Substitutions in an antibody Fv against a Paenibacillus Spo0E family protein

Target, a Spo0E family aspartyl-phosphate phosphatase: MENLNAPKDIHNLNAPEDIHNQIQALLVDLEELRSQMEKLGSELGMLSEEVLEVSQRLDVKINEYILLTKQLKDIKNRLPK

Starting Fv: VH: QVQLVQSGAEVKKPGSSVKVSCKASGGDISDLLISWVRQAPGQGLEWMGWIVDFLRVTNYAQKFQGRVIITADESSNTAYMELNSLKSEDTAVYYCAKELENDNPFLPPIIQQGFDIWGQGTMVTVSS VL: DIVLTQTPLSLPVSLGDQASISCRSSQSLLYRFGDNYLHWYLQKPGQSPKLLIYKASNRFSGVPDRFSGSGSGTDFTLKISRVEAEDLGVYFCSQSLQLRSLTFGAGTKLELK

Folding the sequences together gives this model.
Amino acid sequence: MENLNAPKDIHNLNAPEDIHNQIQALLVDLEELRSQMEKLGSELGMLSEEVLEVSQRLDVKINEYILLTKQLKDIKNRLPK
Amino acid sequence: QVQLVQSGAEVKKPGSSVKVSCKASGGDISDLLISWVRQAPGQGLEWMGWIVDFLRVTNYAQKFQGRVIITADESSNTAYMELNSLKSEDTAVYYCAKELENDNPFLPPIIQQGFDIWGQGTMVTVSS
Amino acid sequence: DIVLTQTPLSLPVSLGDQASISCRSSQSLLYRFGDNYLHWYLQKPGQSPKLLIYKASNRFSGVPDRFSGSGSGTDFTLKISRVEAEDLGVYFCSQSLQLRSLTFGAGTKLELK
């Protein structure tokens, strides 16, 4: 698959299929981070530096997920029923 | 007020499949987190999986991975649970249930808040 | 999987009694922002479970204030200050901390002496 796009326009909206693919990828990342945090928490305690680091990475991914789901909801609301 | 109404009781033979429906009213099924939970006679509750149709995401309990298929149909506002290769141990009441809504409805469904609305249950009996 | 152990499995009471049901988790249910992902349900005979308490101590809408939940980490308690006939049934605790492993306690049957 070739990328034919010029430098990104910050106002470009993703197609719905691209947003779903990004959401799917983010949920995989989120589950992996959640699982790491559960394991580290059980081994080292929930207040450990290791858990804190994973928790911060989780926050970054959660924020990305929230933005994508808002975009998807906006697109769904604009489509005729 | 969301309500969930399930399909009627079924009697099945071992090796066959069952598909239970869960029709939502008072809300759009695609926006809900719908879980399936079963209860064998005289036994406790066992979570099987969930779907969020808006996100096109499903998750299954490891025990049921490969045998269960959870789907939703937005046009009929109905979720479905299909369980394949039925065994006598699959005899149970099957419930659909909706997750209690988060303060932020856009949060990812990696931690759930409990089930506030349940369907009435569907008895599935698997016998020779 | 996180194992939830309920005690007692059967709790005979008289109407008006105080009742107390314990749920112990094999792992802490405390999450990073101080919430405990433990919930309580009541299932009456022939009915679906109904949510009573979510996240350890939050009473669900419409649930009488005679029901209260407490505890943190691994030890949780459901209390009923004055048992009424409509409170009889099986009480389940449940945890939702794990994505693919939501589990339930075995249940506590609240029944008349």
């Amino acid at each position: 698959m070739e990328n034919l796009n010029a430098p990104k326009d910050i106002h470009n909206l993703n197609a719905p299929e691209d947003i779903h693919n990004q959401i799917q990828a983010l949920l995989v990342d989120l589950e992996e981070l959640r699982s790491q945090m559960e394991k580290l928490g059980s081994e080292l305690g929930m207040l450990s530096e290791e858990v804190l680091e994973v928790s911060q990475r989780l926050d970054v991914k959660i924020n990305e997920y929230i933005l994508l789901t808002k975009q998807l909801k906006d697109i769904k609301n604009r489509l005729p029923k | 007020q969301v309500q969930l109404v399930q399909s009627g009781a079924e009697v099945k033979k071992p090796g066959s499949s069952v598909k239970v429906s869960c029709k939502a009213s008072g809300g759009d099924i695609s926006d809900l987190l719908i879980s399936w939970v079963r209860q064998a006679p005289g036994q406790g509750l066992e979570w099987m999986g969930w779907i969020v149709d808006f996100l096109r995401v499903t998750n299954y309990a490891q025990k049921f991975q490969g045998r269960v298929i959870i789907t939703a149909d937005e046009s009929s506002n109905t979720a479905y649970m299909e369980l394949n290769s039925l065994k006598s141990e699959d005899t149970a009441v099957y419930y659909c249930a909706k997750e209690l809504e988060n303060d932020n409805p856009f949060l990812p469904p990696i931690i759930q808040q409990g089930f506030d609305i349940w369907g009435q249950g569907t008895m599935v009996t698997v016998s020779s | 999987d996180i194992v939830l152990t309920q005690t007692p499995l059967s709790l005979p009471v008289s109407l008006g009694d105080q009742a107390s049901i314990s749920c112990r988790s094999s792992q802490s249910l405390l999450y990073r922002f101080g919430d405990n992902y433990l919930h309580w349900y009541l299932q009456k005979p022939g009915q679906s479970p109904k949510l009573l308490i979510y996240k350890a101590s939050n009473r669900f809408s419409g649930v009488p204030d005679r029901f209260s939940g407490s505890g943190s980490g691994t030890d949780f308690t459901l209390k009923i200050s004055r048992v009424e006939a409509e409170d009889l049934g099986v009480y389940f605790c449940s945890q939702s901390l794990q994505l693919r492993s939501l589990t339930f306690g075995a249940g506590t049957k609240l029944e008349l002496k």

The site is largely helical, with a nonpolar surface including L27, L30, I62, Y65 and I66 that is covered by VH CDR-H2 and CDR-H3. Acidic VH residues pair with target K73 and K76, while VL meets a mixed patch around target E31, R34, M37 and D59.

Binder residues carry a VH or VL label, and unlabelled residues are the target's. Numbering is sequential along each chain. All structures and binding changes here are computational predictions, with no measurement to confirm them. Each mutant is built on the current lead, initially the starting Fv, and only improvements are carried forward.

1. The VL R100->S mutant is predicted to keep about the same affinity. The arginine, in CDR-L3, only grazes E31, and serine makes no lasting contact. The charge apparently contributes little from that position, and the starting Fv remains the lead.

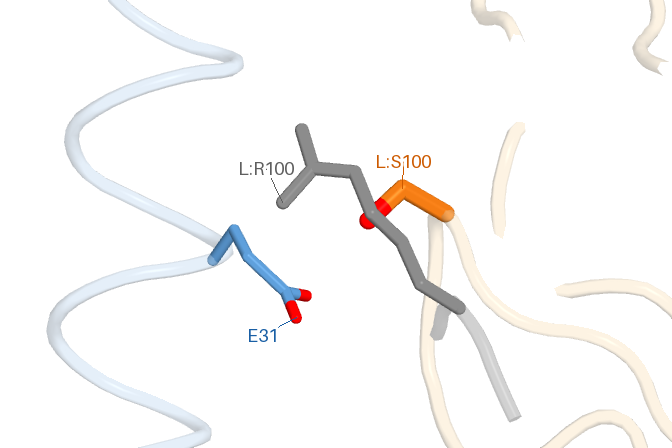
VL R100->S beside target E31, with the old side chain gray, the new one orange and target residues blue. In every panel, a dashed line is a polar contact in that particular model; a bond that most other predictions lack is treated as absent in the text.

2. Engineered into the current lead, VL Q98->S roughly preserves modelled binding. Glutamine rests against E38 and hydrogen bonds to it, whereas serine bonds to E31. Trading one polar contact for another looks like an even exchange, despite some added packing elsewhere, and the substitution is not kept.

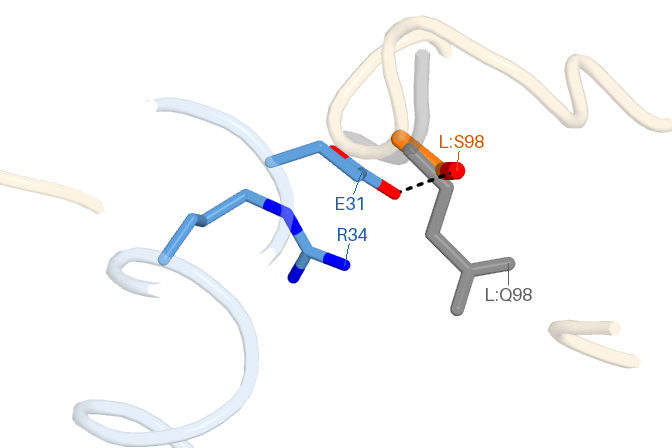
VL Q98->S with target E31 and R34, the old binder overlaid on the new pose.

3. VH I111->N: predicted binding improves over the current lead. This CDR-H3 isoleucine has no stable contact, and asparagine only brushes R34. The benefit may be indirect, since VH P109 now packs against L27 and VL L97 against R34. This mutant becomes the lead.

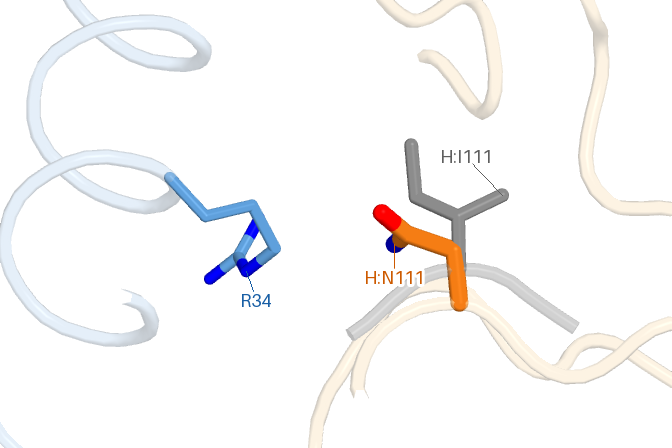
VH I111->N near target R34.

4. Given VH R56->P, VH I110->V, VL Y31->K and VL L99->R, the mutant is expected to fall far short of the current lead. In the lead, VH R56 hydrogen bonds to H20 and, through its backbone, to Q24, while VH I110 skims L27, L30 and R34. VL Y31 lies against R34 and M37, and VL L99 against E31. The mutant cannot be placed reliably on the target, so its contacts are unknown and no single substitution can be blamed. All four are dropped.

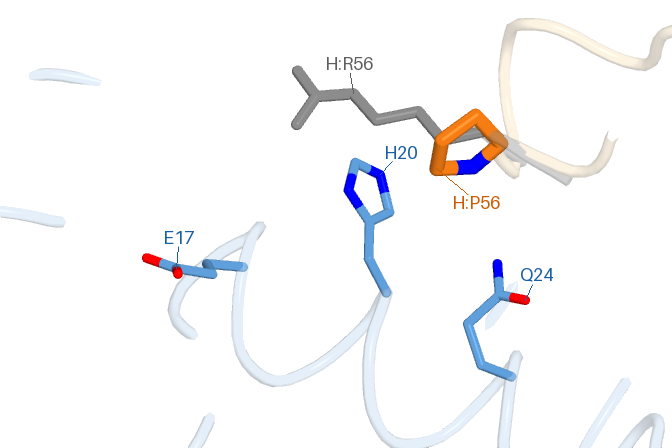
VH R56->P with target E17, H20 and Q24.

5. The thing to know about VH D31->Q is that it weakens the computed interaction. The CDR-H1 aspartate forms salt bridges with K73 and K76, whereas neutral glutamine hardly reaches K76. Lost charge pairing is the likely cost, so the aspartate stays.

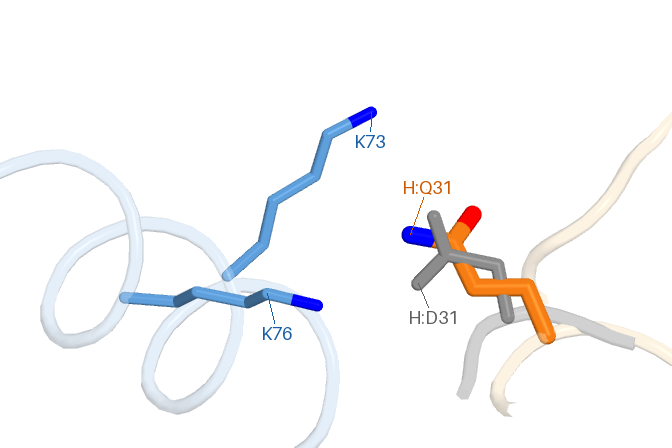
VH D31->Q beside target K73 and K76.

6. VH L107->Y with VL L97->S leaves the predicted hold on the target tighter. At VH 107, glancing contacts with I62, Y65 and I66 give way to tyrosine packing against I62. The smaller VL S97 mostly withdraws from R34, which VL Q98 now rests against. The ring may suit this nonpolar patch, but neither substitution is tested alone. Both enter the lead.

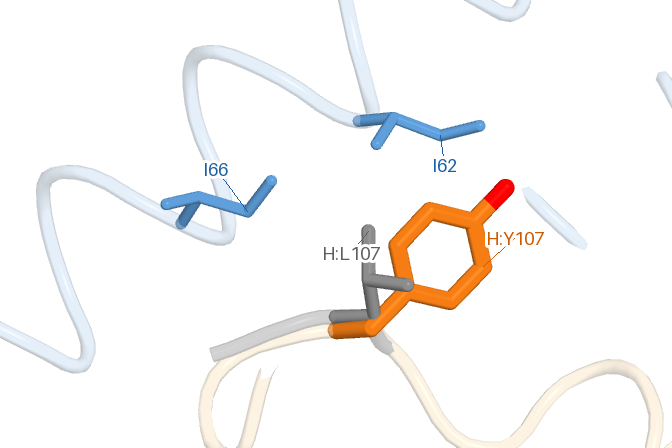
VH L107->Y with target I62 and I66.

7. The VH P109->L mutant suffers a large loss of predicted affinity. Proline sits against L27, while leucine lies against Y65. Nearby, VH F106 loses its packing with T69 and K73, and VH Y107 loses I62. Proline restricts the backbone, so it probably holds CDR-H3 in a shape that presents both aromatic rings. The lead keeps it.

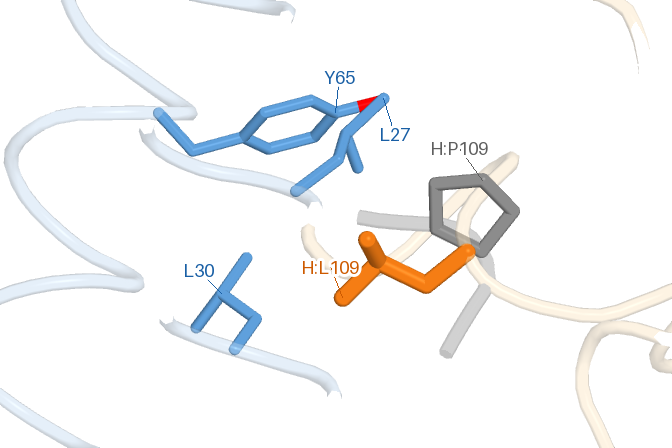
VH P109->L among target L27, L30 and Y65.

8. Introduced into the current lead, VH N111->Q tightens modelled binding. Glutamine offers the same amide on a longer arm, yet both residues make only marginal contact with R34. VH P109 regains packing against Y65, which hints at a small loop adjustment, but the direct contacts do not explain the gain. Glutamine is carried forward.

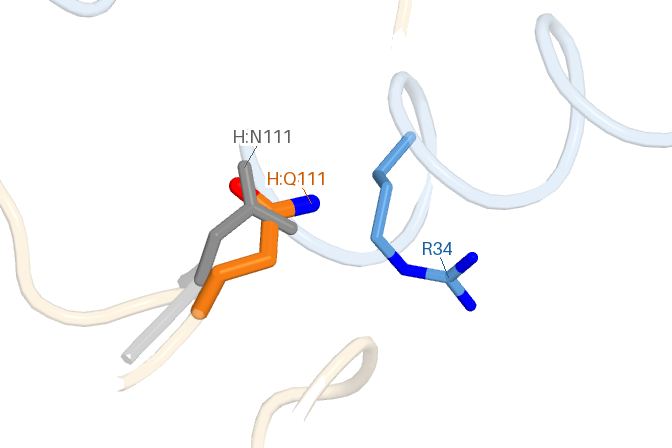
VH N111->Q near target R34.

9. VH V52->N: computed binding holds about steady. Neither residue at this CDR-H2 position stays in contact with the target. Elsewhere, VH D28, VH S30 and VH D31 lose their polar links to K76, while VH F54 gains a backbone hydrogen bond to it and VH L55 packs against I23. These changes may cancel out. The lead is unchanged.

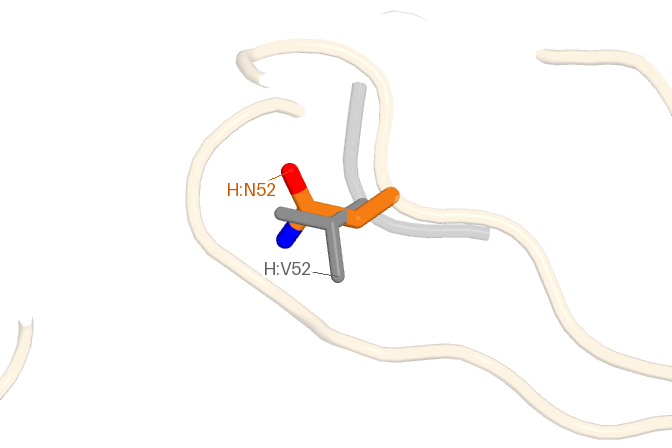
VH V52->N, with no target residue near enough to show.

10. With VL R32->W, the mutant is expected to bind far more weakly than the current lead. This CDR-L1 arginine lies along M37 and L58, hydrogen bonds to the side chain and backbone of S55, and forms a salt bridge with D59. Tryptophan packs against R34 and L58 but replaces none of those polar bonds. Leaving S55 and D59 without their partner probably explains the drop, and the mutant is set aside.

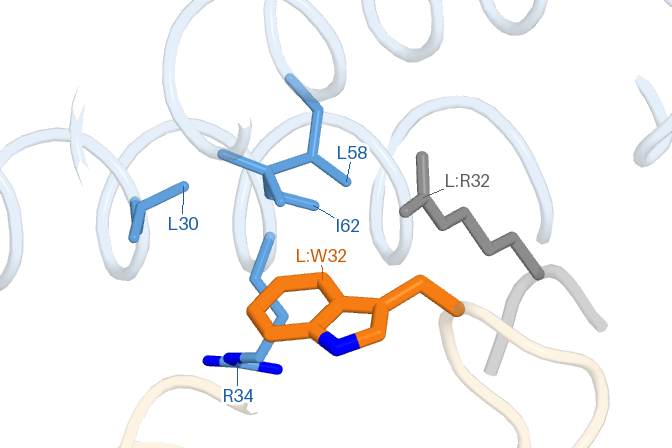
VL R32->W with target L30, R34, L58 and I62, the old binder overlaid on the new pose.

11. Taken together, VH S30->Q, VH D31->N, VH F106->R and VL L99->F greatly weaken the predicted interaction. VH Q30 still bonds to K76, but VH N31 loses the lysine salt bridges. VH F106 spans I66, T69, K70 and K73, whereas arginine leaves that surface to pair with D59. VL F99 lies against L30 and R34 in place of E31. Lost aromatic packing and lost charge pairing are both plausible causes, though they cannot be separated here. Nothing is kept.

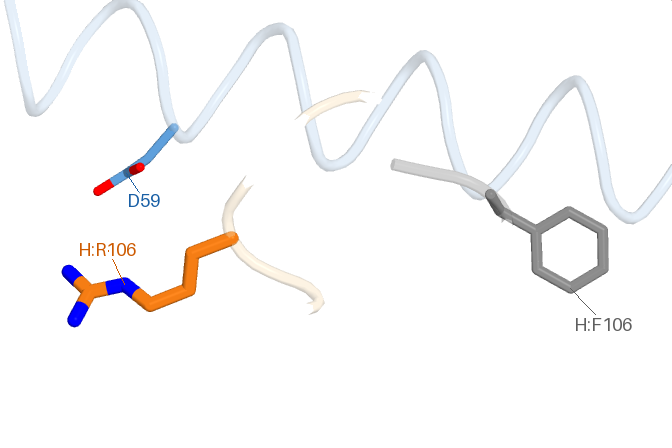
VH F106->R with target D59, the old binder overlaid on the new pose.

12. VL Q98->D leaves the modelled grip looser than that of the current lead. Aspartate retains the packing against R34 and adds a salt bridge to it, but also puts a negative charge close to E31. Its neighbor VL L99 loses both its packing and its backbone hydrogen bond with E31. Since neutral serine is tolerated here in mutant 2, repulsion plausibly outweighs the new bridge. Glutamine stays.

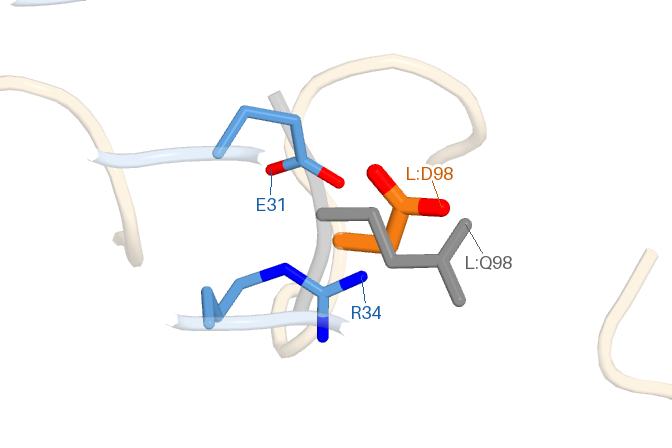
VL Q98->D beside target E31 and R34.

13. The mutant combining VH F106->L, VH Y107->V, VL Y31->R and VL R32->M is predicted to lose affinity. The pose shifts: VH L106 only grazes I62, giving up the broad contact of phenylalanine, and VH V107 meets R34 instead of I62. VL R31 trades M37 packing for salt bridges to E31 and E38, while approaching the like charge of R34. VL M32 contacts M37, E38 and M46, without the bonds to S55 and D59. The new contacts seem not to repay the lost ones, and the lead stands.

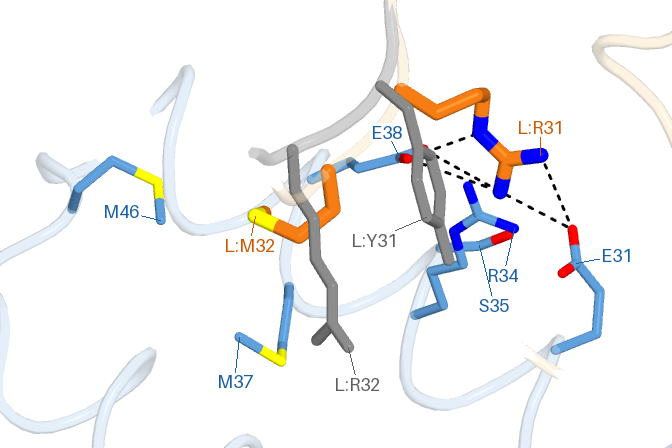
VL R32->M and VL Y31->R with target E31, R34, S35, M37, E38 and M46, the old binder overlaid on the new pose.

14. Built into the current lead, VH D28->G and VH P109->T sharply loosen computed binding. Glycine removes a salt bridge to K76, and threonine hydrogen bonds to Y65 where proline packs against it. VH D31 also loses K73, and VH F106 loses T69. The echo of mutant 7 suggests a disturbed CDR-H3, although the glycine may contribute too. Neither is retained.

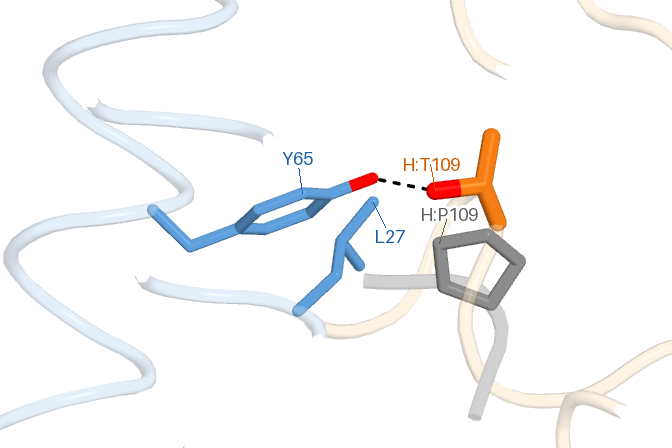
VH P109->T with target L27 and Y65.

15. VH R56->H: predicted binding stays about level with the current lead. Histidine keeps the packing and hydrogen bond with H20, along with the backbone bond to Q24, but lacks the arginine's salt bridge to E17. That bridge appears dispensable. With no gain, the lead keeps arginine.

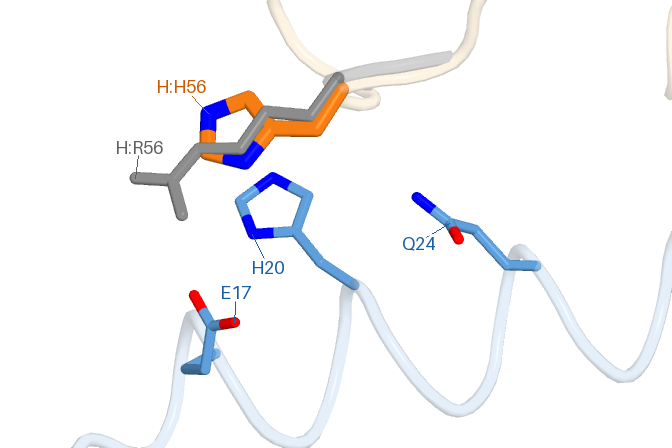
VH R56->H with target E17, H20 and Q24.

16. Given VH V52->N, VH N102->S, VL R32->Y and VL F33->K, the mutant is expected to surpass the current lead. VL Y32 packs across M37, S55, L58 and D59 and hydrogen bonds to D59. VL K33 replaces a phenylalanine that has no lasting contact and takes over the D59 salt bridge. Neither VH position engages the target before or after, though the rearrangement around K76 from mutant 9 recurs. Sharing packing and charge between adjacent VL residues is a plausible source of the gain, but that pair is not tested separately. All four enter the lead.

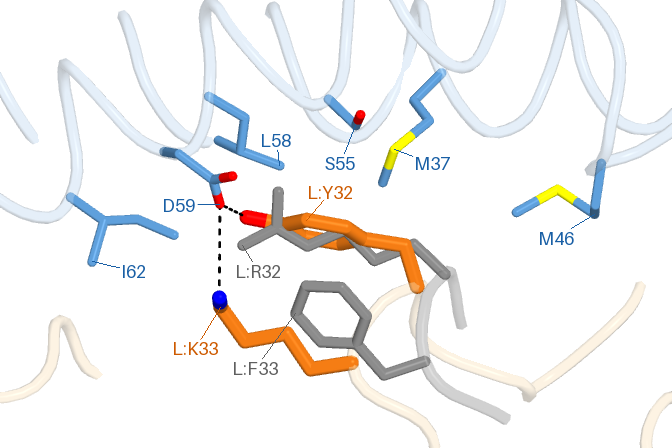
VL R32->Y and VL F33->K with target M37, M46, S55, L58, D59 and I62.

17. The point about VL S97->N with VL R100->M is that the pair weakens the modelled interaction. VL N97 makes a backbone hydrogen bond to R34, which serine only brushes. VL M100 exchanges faint contacts with V28 and E31 for an equally faint one with N5, and VH I110 loses its packing against E31. Poorer coverage of E31 may matter, but the contacts offer no firm explanation. The pair is dropped.

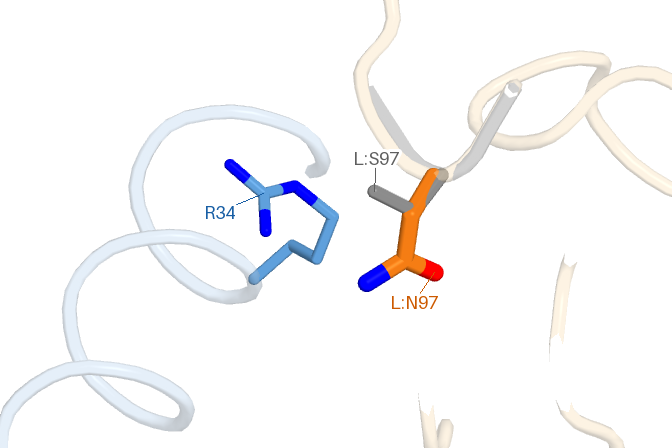
VL S97->N beside target R34.

The best design overall is mutant 16, which has a confidently modelled interface and is predicted to bind far better than the starting Fv. It carries VH V52->N, VH N102->S, VH L107->Y, VH I111->Q, VL R32->Y, VL F33->K and VL L97->S.

Final Fv: VH: QVQLVQSGAEVKKPGSSVKVSCKASGGDISDLLISWVRQAPGQGLEWMGWINDFLRVTNYAQKFQGRVIITADESSNTAYMELNSLKSEDTAVYYCAKELESDNPFYPPIQQQGFDIWGQGTMVTVSS VL: DIVLTQTPLSLPVSLGDQASISCRSSQSLLYYKGDNYLHWYLQKPGQSPKLLIYKASNRFSGVPDRFSGSGSGTDFTLKISRVEAEDLGVYFCSQSSQLRSLTFGAGTKLELK

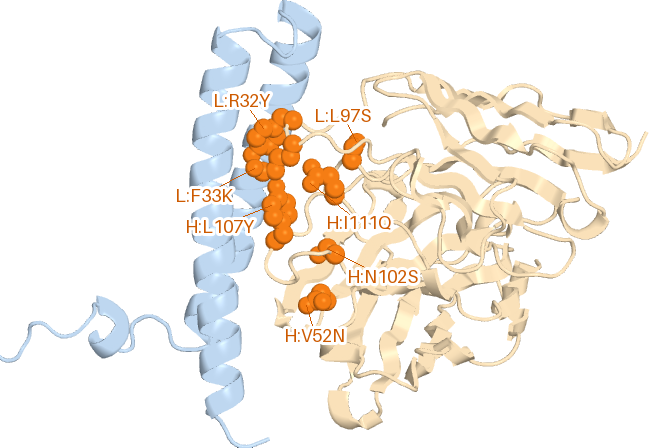
The whole final complex, with the target pale blue, the binder pale orange and side chains that differ from the start as orange spheres.

So what does this target want? The predictions favor a nonpolar, proline-shaped CDR-H3. Aromatic VH F106 covers I66, T69, K70 and K73, VH Y107 meets I62, and VH P108, VH P109 and VH I110 fill in around L27, L30 and Y65. An amide, preferably glutamine, suits VH 111. CDR-H2 adds hydrophobic packing through VH F54, VH L55 and VH V57, with either arginine or histidine at VH 56 to bond with H20.

On VL, they favor packing against M37 and L58 together with a positive charge for D59, supplied by VL R32 or, in the best design, by VL Y32 and VL K33. A neutral polar residue suits VL 98, with VL L99 resting against E31.

The predictions argue against replacing VH P109, leaving D59 without a positive partner, or placing an acid beside E31. Neutralizing VH D31 is also costly where it pairs with K73 and K76. Removing the VH F106 ring looks risky too, though that evidence comes only from combined substitutions.